Engineer: The target is a WYL domain-containing protein from Desulfotruncus arcticus.

Target sequence: MEKDLEKRWGISSDQELDVVIHFKSTTWHRTALERLRADVSRRQVCNNNCKLANQEDGSIILYDKVEGLSEFAHWIRSYGDAAEIVKPESLREIMAGTGRKMLERYGQGGRGNE

Starting minibinder: SGPTDIQVIDLIGLFRRKAKSPLTKKILGRLIEAVEAGRVDRKALEAFLEKYDKDPEGFDPKKFDINKIIQ

Backbone model:
Amino acid sequence: MEKDLEKRWGISSDQELDVVIHFKSTTWHRTALERLRADVSRRQVCNNNCKLANQEDGSIILYDKVEGLSEFAHWIRSYGDAAEIVKPESLREIMAGTGRKMLERYGQGGRGNE
Amino acid sequence: SGPTDIQVIDLIGLFRRKAKSPLTKKILGRLIEAVEAGRVDRKALEAFLEKYDKDPEGFDPKKFDINKIIQ
């Protein structure tokens, strides 16, 4: 259990990815940043890899190591345009793909009666 | 581009929760209602919120003219 569990939960090299997320700081993102700090505080209770780094310009960098990008992407998407994926590129594409599909649903170039 | 209505309402809500003065809380609540009703001068509202964000303690609710924002 110990070796196999550690490989599944923390040491699986093939599916564990380092993620880096930038959160911009404007007046209009104040609420998202406050929620981020609360969410990360809760996430850190059982996750030693999850860390925030405050930047001099007021922005915040989130560092984490994740397995299974889909649930992580759902969480990050909840911050709207406050969040941008810096790494990895695969996660950037997941975020962009969802954005393209949303634009299709709400009519930029996608509705049948333009 | 500018903030969405949701970002504006969330920000006003945050300010309202943190405000100490009951009069300030009442003003901010009226602003939320006005945004939801589409009855605000958005440029005036956004300027007010940016100023409030920089100095919440400097806001004097007794001198505030809400009619400069609500239409």

All structures and binding effects here are computed predictions, so experiments might show otherwise.

The binder's V8 rests against target W28, and its L11 against target T27, W28 and R30. Tighter or looser binding after V8I and L11H, both in helix 1?

Analyst: Far looser, by prediction. No reliable bound pose emerges, so the new contacts are unknown. Extra bulk or a polar ring may fit poorly beside W28, but neither swap can be singled out.

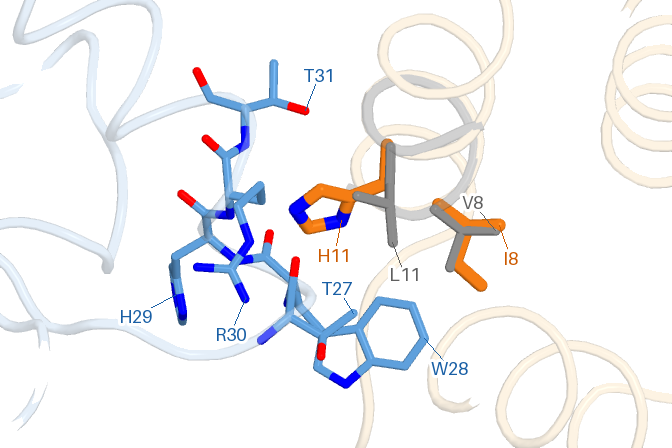
L11H and V8I overlaid on the starting pose near target T27, W28 and R30, with old side chains gray, new ones orange and target residues blue. In every panel, a dashed line is a polar contact in that particular model; only those that persist from model to model count as bonds in the text.

Engineer: Binder D10 touches target T31 and shares a backbone hydrogen bond with it, while binder E46, in helix 3, lies against target W28. Does D10P with E46D reduce affinity?

Analyst: Yes, predicted affinity drops sharply, and the binder has no convincing placement. Proline could distort helix 1, or the shorter aspartate could fall short of W28.

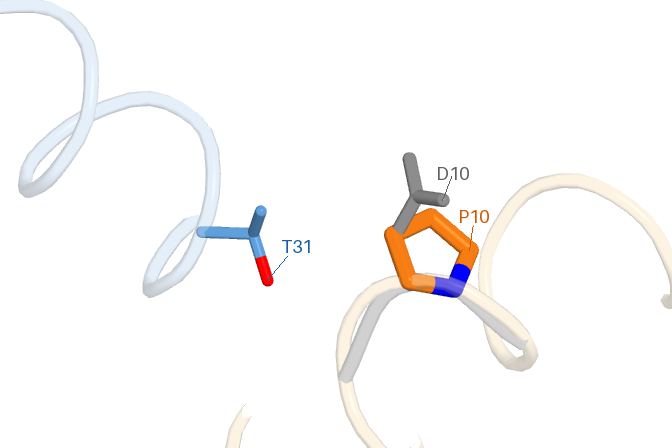
D10P overlaid on the starting pose beside target T31.

Engineer: Q7, in the binder's helix 1, hydrogen-bonds to target D81. Is Q7R likely to reinforce the interaction?

Analyst: No, it is expected to undermine it badly, leaving no dependable pose. Arginine looks like a natural partner for aspartate, but the site may need glutamine's size and hydrogen-bonding geometry more than an opposite charge.

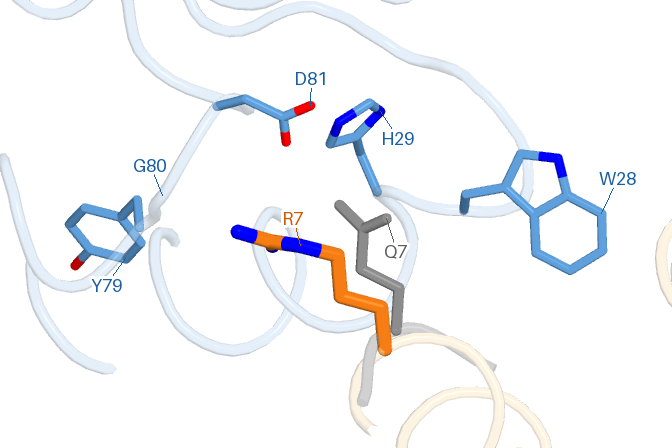
Q7R overlaid on the starting pose near target W28, H29 and D81.

Engineer: Back to binder E46, against target W28. Does E46P leave binding intact?

Analyst: No, it impairs modelled binding. Proline still touches W28, and binder Q7 now does too, so the contacts don't explain the loss. Proline may strain helix 3.

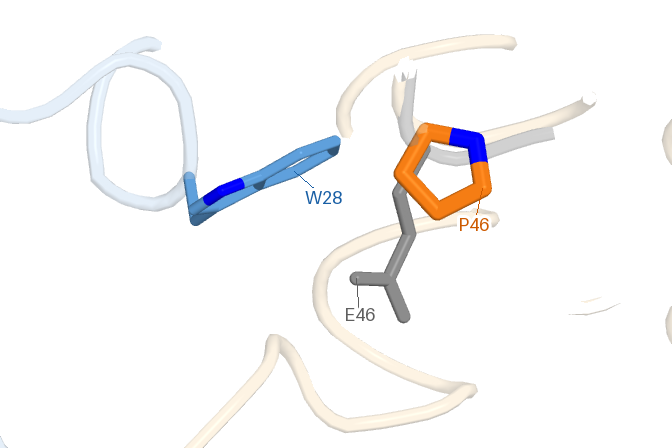
E46P beside target W28.

Engineer: D53, in the binder's helix 3, touches and hydrogen-bonds to target T27 and forms a salt bridge with target R30. Can you tell me how binding shifts, if at all, with D53E?

Analyst: It shifts downward in the prediction. Glutamate keeps those interactions and also presses against R30, but binder L11 loses its R30 contact and binder K18 ends up near that like-charged arginine. The longer side chain may unsettle its neighbors.

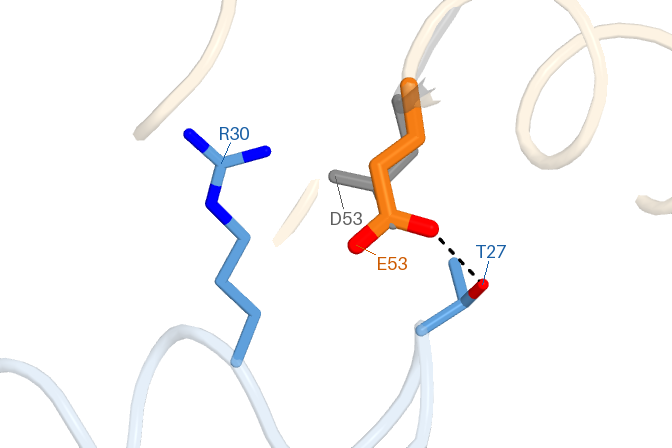
D53E beside target T27 and R30.

Engineer: Binder E50, also in helix 3, lies against target T27 and W28. Does E50I improve binding, or is it a liability?

Analyst: Neither; it's computed to be about neutral, so the starting design remains the incumbent. Isoleucine keeps the W28 contact and gives up T27, suggesting that the latter matters little here.

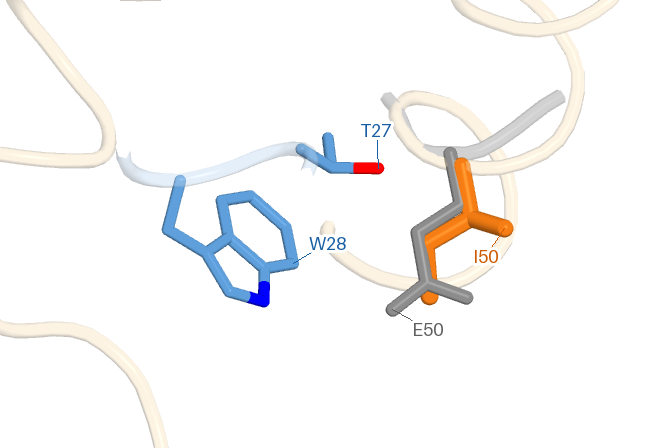
E50I beside target T27 and W28.

Engineer: Suppose E50I comes with Q7K, replacing the glutamine that bonds to target D81. Tighter or looser?

Analyst: Much looser, as modelled, with no trustworthy pose. Since E50I alone is neutral, Q7K is the likely cause. As with arginine, a long, positive side chain seems a poor substitute.

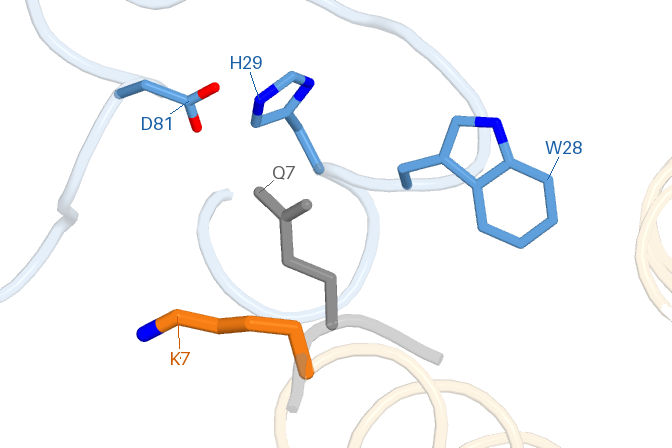
Q7K overlaid on the starting pose near target W28, H29 and D81.

Engineer: Binder L11 and D53 both meet target T27 and R30, and L11 also meets W28. Does L11M with D53F reduce affinity?

Analyst: Yes, computed affinity falls steeply, and the binding geometry is uncertain. Phenylalanine cannot supply aspartate's hydrogen bond or salt bridge, a plausible cause, though methionine may contribute.

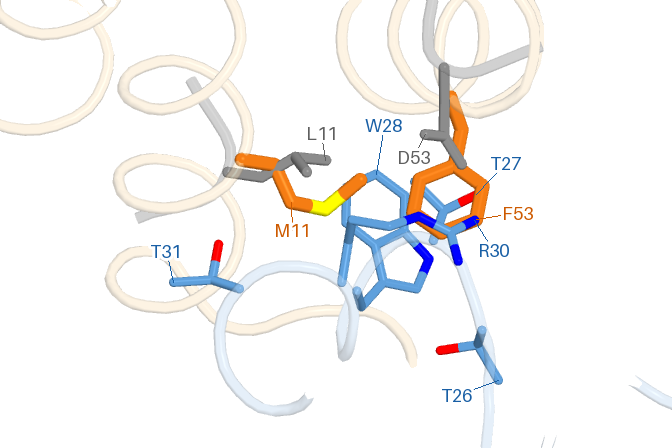
L11M and D53F overlaid on the starting pose near target T27, W28 and R30.

Engineer: P3, in a binder loop, touches target W28, as does binder E50. Is P3Y with E50H likely to reinforce the interaction?

Analyst: No, the prediction is a far weaker interaction with no settled pose. Position 50 tolerates isoleucine, so suspicion leans toward replacing the compact proline with tyrosine, but this design doesn't separate the swaps.

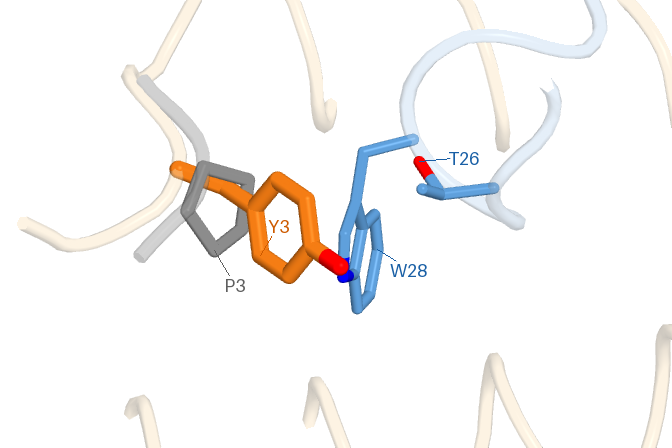
P3Y overlaid on the starting pose near target T26 and W28.

Engineer: E50R reverses the binder's charge where it meets target T27 and W28. Does that leave binding intact?

Analyst: Yes, predicted binding is essentially untouched, and the incumbent stays. Like isoleucine, arginine touches only W28, so the negative charge appears dispensable.

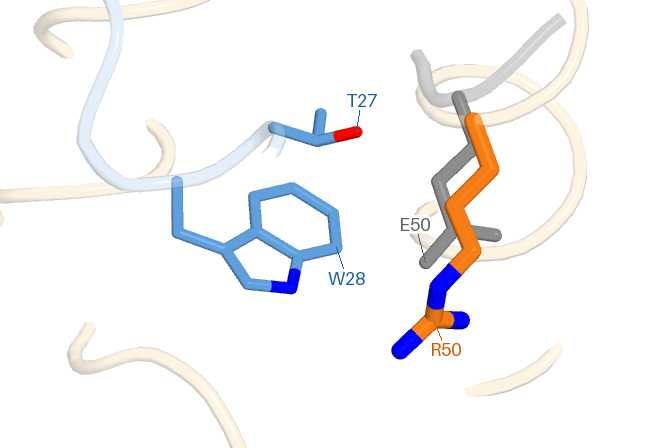
E50R beside target T27 and W28.

Engineer: Binder Q7 bonds to target D81, and binder L11 sits against target T27, W28 and R30. How does binding shift with Q7D and L11D?

Analyst: Far downward in the model, with no clear bound arrangement. Aspartate at 7 may repel D81, while at 11 it would put a charge where a nonpolar side chain meets W28.

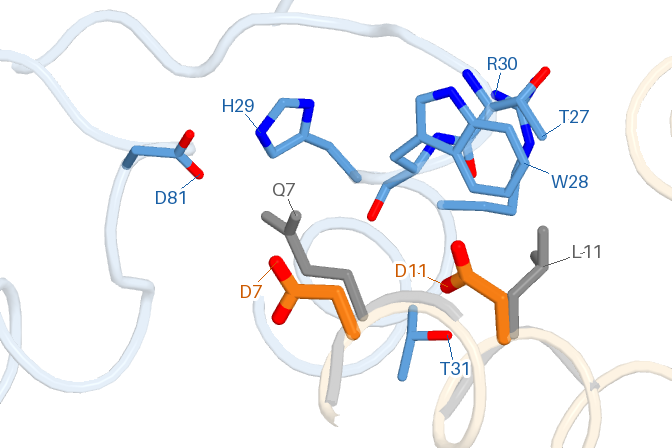
L11D and Q7D overlaid on the starting pose near target W28, R30 and D81.

Engineer: L11A alone trims that same leucine beside target T27, W28 and R30. Does it improve binding, or is it a liability?

Analyst: It improves predicted binding, and this design becomes the incumbent. Alanine touches only W28, while binder F15 now reaches T27. A small side chain may let helix 1 settle more comfortably against the target.

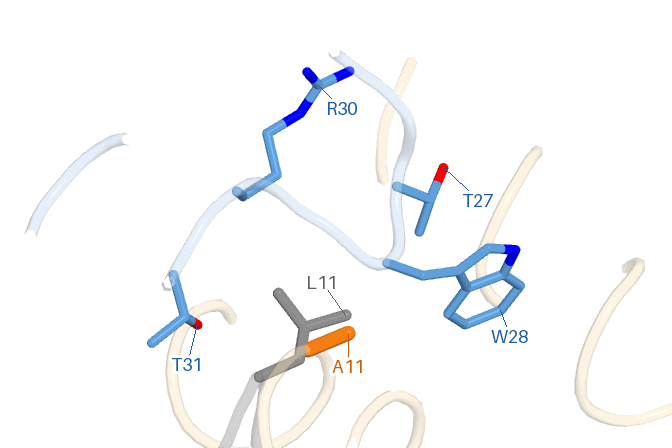
L11A near target T27, W28, R30 and T31.

Engineer: With A11 carried forward, take binder E46 and L49, both in helix 3 against target W28. Tighter or looser after E46D and L49D?

Analyst: Far looser is the prediction, without a credible pose. Short, charged aspartates probably offer the tryptophan ring too little nonpolar surface, though either swap could dominate.

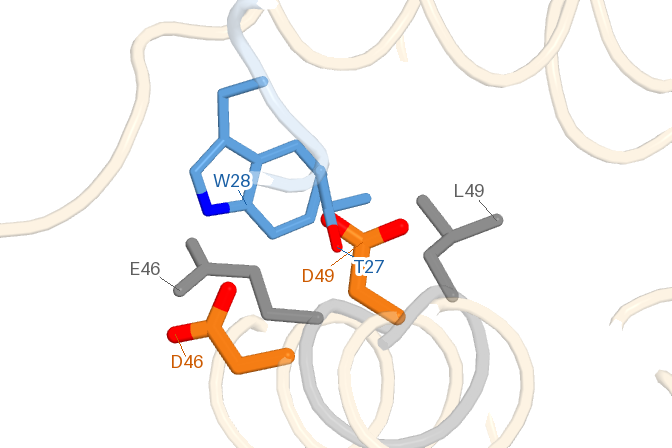
L49D and E46D overlaid on the incumbent's pose near target T27 and W28.

Engineer: Binder E46 borders target W28, and binder D53 bonds to target T27 and R30. Does E46K with D53T reduce affinity?

Analyst: Yes, modelled affinity decreases greatly, and the binder cannot be placed reliably. Threonine lacks the charge for the R30 salt bridge, which may matter, but lysine's share is unknown.

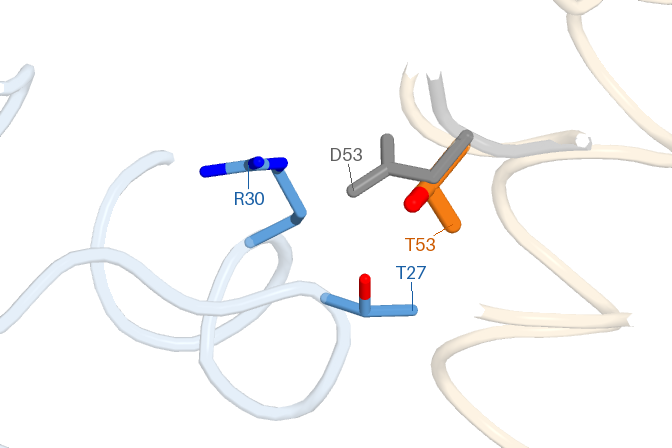
D53T overlaid on the incumbent's pose beside target T27 and R30.

Engineer: Binder K18, in helix 1, forms a salt bridge with target E34, while binder P22, in helix 2, has no lasting target contact. Are K18Y and P22E likely to reinforce the interaction?

Analyst: Yes, it is predicted to strengthen, and both swaps join the incumbent. Y18 hydrogen-bonds to E34, and binder R17 takes up a salt bridge with it. Binder E22 makes no consistent contact. The rearrangement around E34 may explain the gain, though P22E could contribute indirectly.

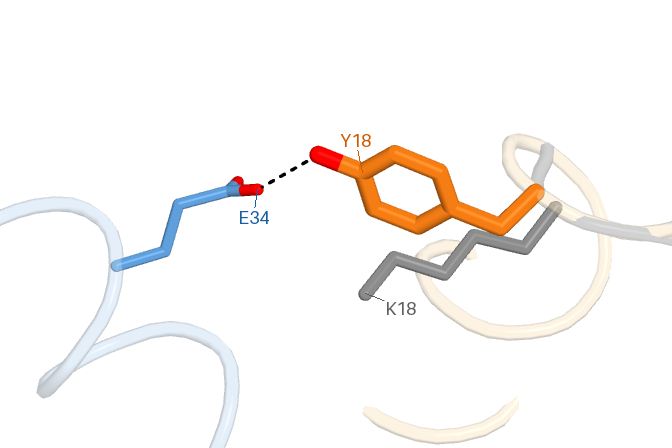
K18Y beside target E34.

Engineer: Binder D10 has its backbone hydrogen bond with target T31, and binder L49 leans on target W28. Does D10A with L49H leave binding intact?

Analyst: No, computed binding is severely impaired, with no dependable pose. Histidine may be too polar beside W28. Alanine could in principle keep a backbone bond, but that doesn't clear it.

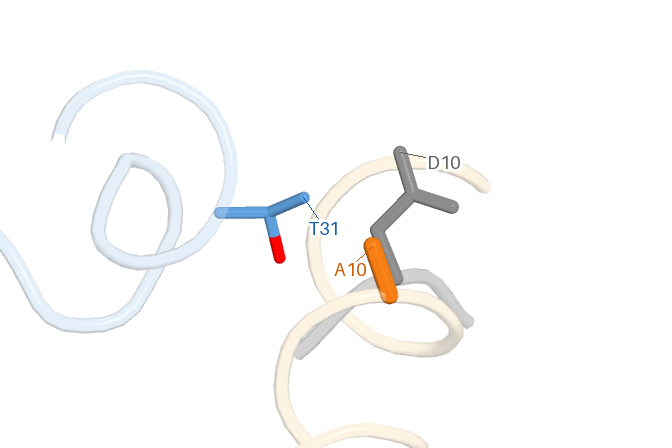
D10A overlaid on the incumbent's pose beside target T31.

Engineer: In the binder's helix 1, I6 has no regular target contact, and L14 now touches just target R30. Could you tell me how binding shifts with I6E and L14Y?

Analyst: Upward, by prediction, and the incumbent takes both swaps. Y14 spans target R30 and E34, while E6 gains no stable contact. Binder Y18 now also rests on E34, and binder D10 lies against T31 and hydrogen-bonds to it. The broader ring may seat the binder better along this target helix, although neither swap is assessed alone.

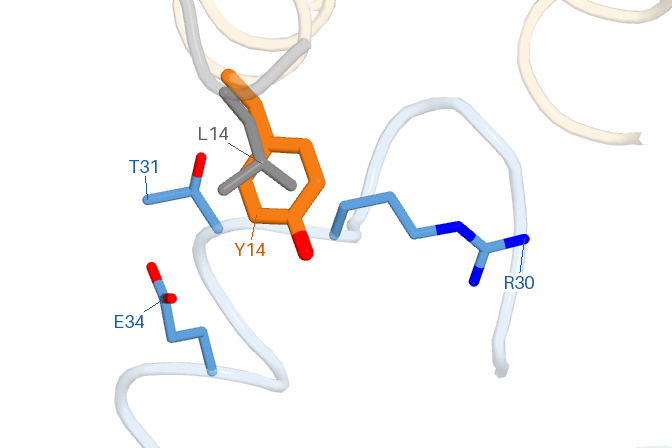
L14Y near target R30, T31 and E34.

Engineer: Binder V8 and A11 both touch target W28. Does V8I with A11R improve binding, or is it a liability?

Analyst: It's a major predicted liability, leaving the pose unresolved. Arginine may crowd a spot that suits alanine. However, V8I appears only in poorly performing pairs, so it may share the blame.

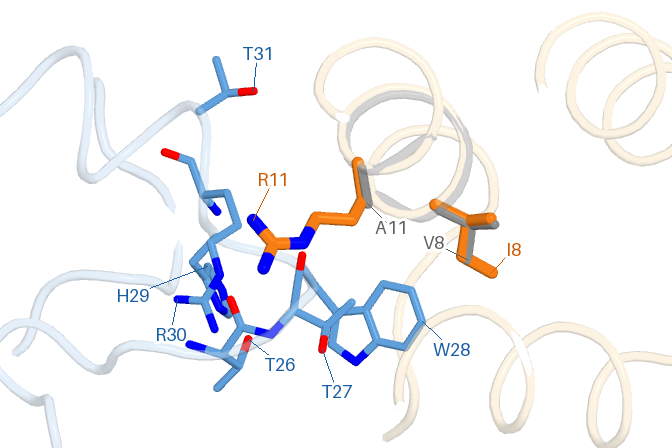
A11R and V8I overlaid on the incumbent's pose near target T27, W28 and R30.

Engineer: Binder P3 rests on target W28, and binder D10 touches and hydrogen-bonds to target T31. Tighter or looser after P3K and D10T?

Analyst: Much looser in the model, with no reliable pose to inspect. Lysine may loosen the loop beside W28, and threonine may not reproduce aspartate's fit at T31.

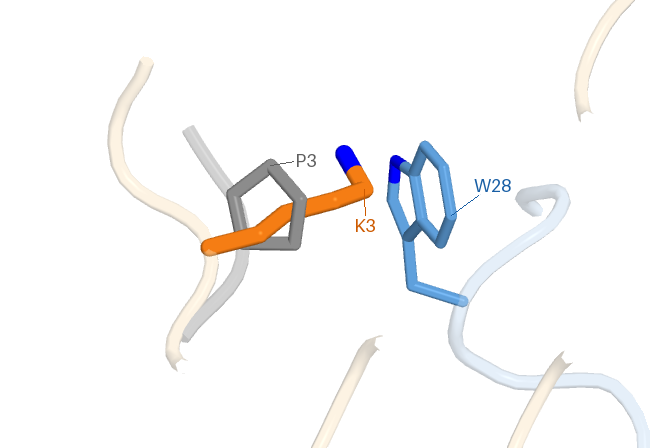
P3K overlaid on the incumbent's pose beside target W28.

Engineer: Which design comes out best overall?

Analyst: The one carrying I6E, L11A, L14Y, K18Y and P22E. It is predicted to bind far better than the start, with a confidently modelled interface.

Final sequence: SGPTDEQVIDAIGYFRRYAKSELTKKILGRLIEAVEAGRVDRKALEAFLEKYDKDPEGFDPKKFDINKIIQ

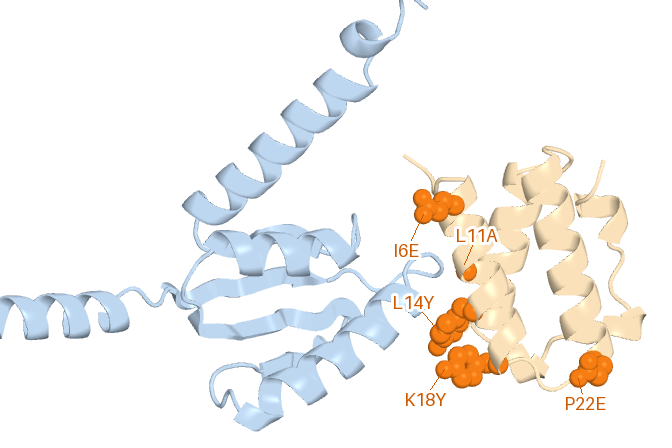
The final complex, with the target pale blue, the binder pale orange and side chains that differ from the start as orange spheres.

Engineer: So what does this target want from a binder?

Analyst: The predictions favor a snug surround for target W28, built from binder P3, V8, A11, E46, L49 and E50. Small alanine beats leucine at 11, while 50 accepts isoleucine or arginine. Proline at 46 is disfavored, and paired swaps caution against added bulk at 3, 8 or 11, aspartate or lysine at 46, and polar residues at 49.

They also favor keeping the binder's polar partners: Q7 for target D81, D10 for target T31, and D53 for target T27 and R30. The evidence for D10 comes only from pairs. Charge matching alone looks insufficient, since arginine at 7 and even glutamate at 53 lower predicted binding.

Finally, the favored design lines helix 1 with aromatic rings: F15 against target T27, Y14 across target R30 and E34, and Y18 touching and hydrogen-bonding to E34, though each tyrosine arrives with a second swap that may share the credit.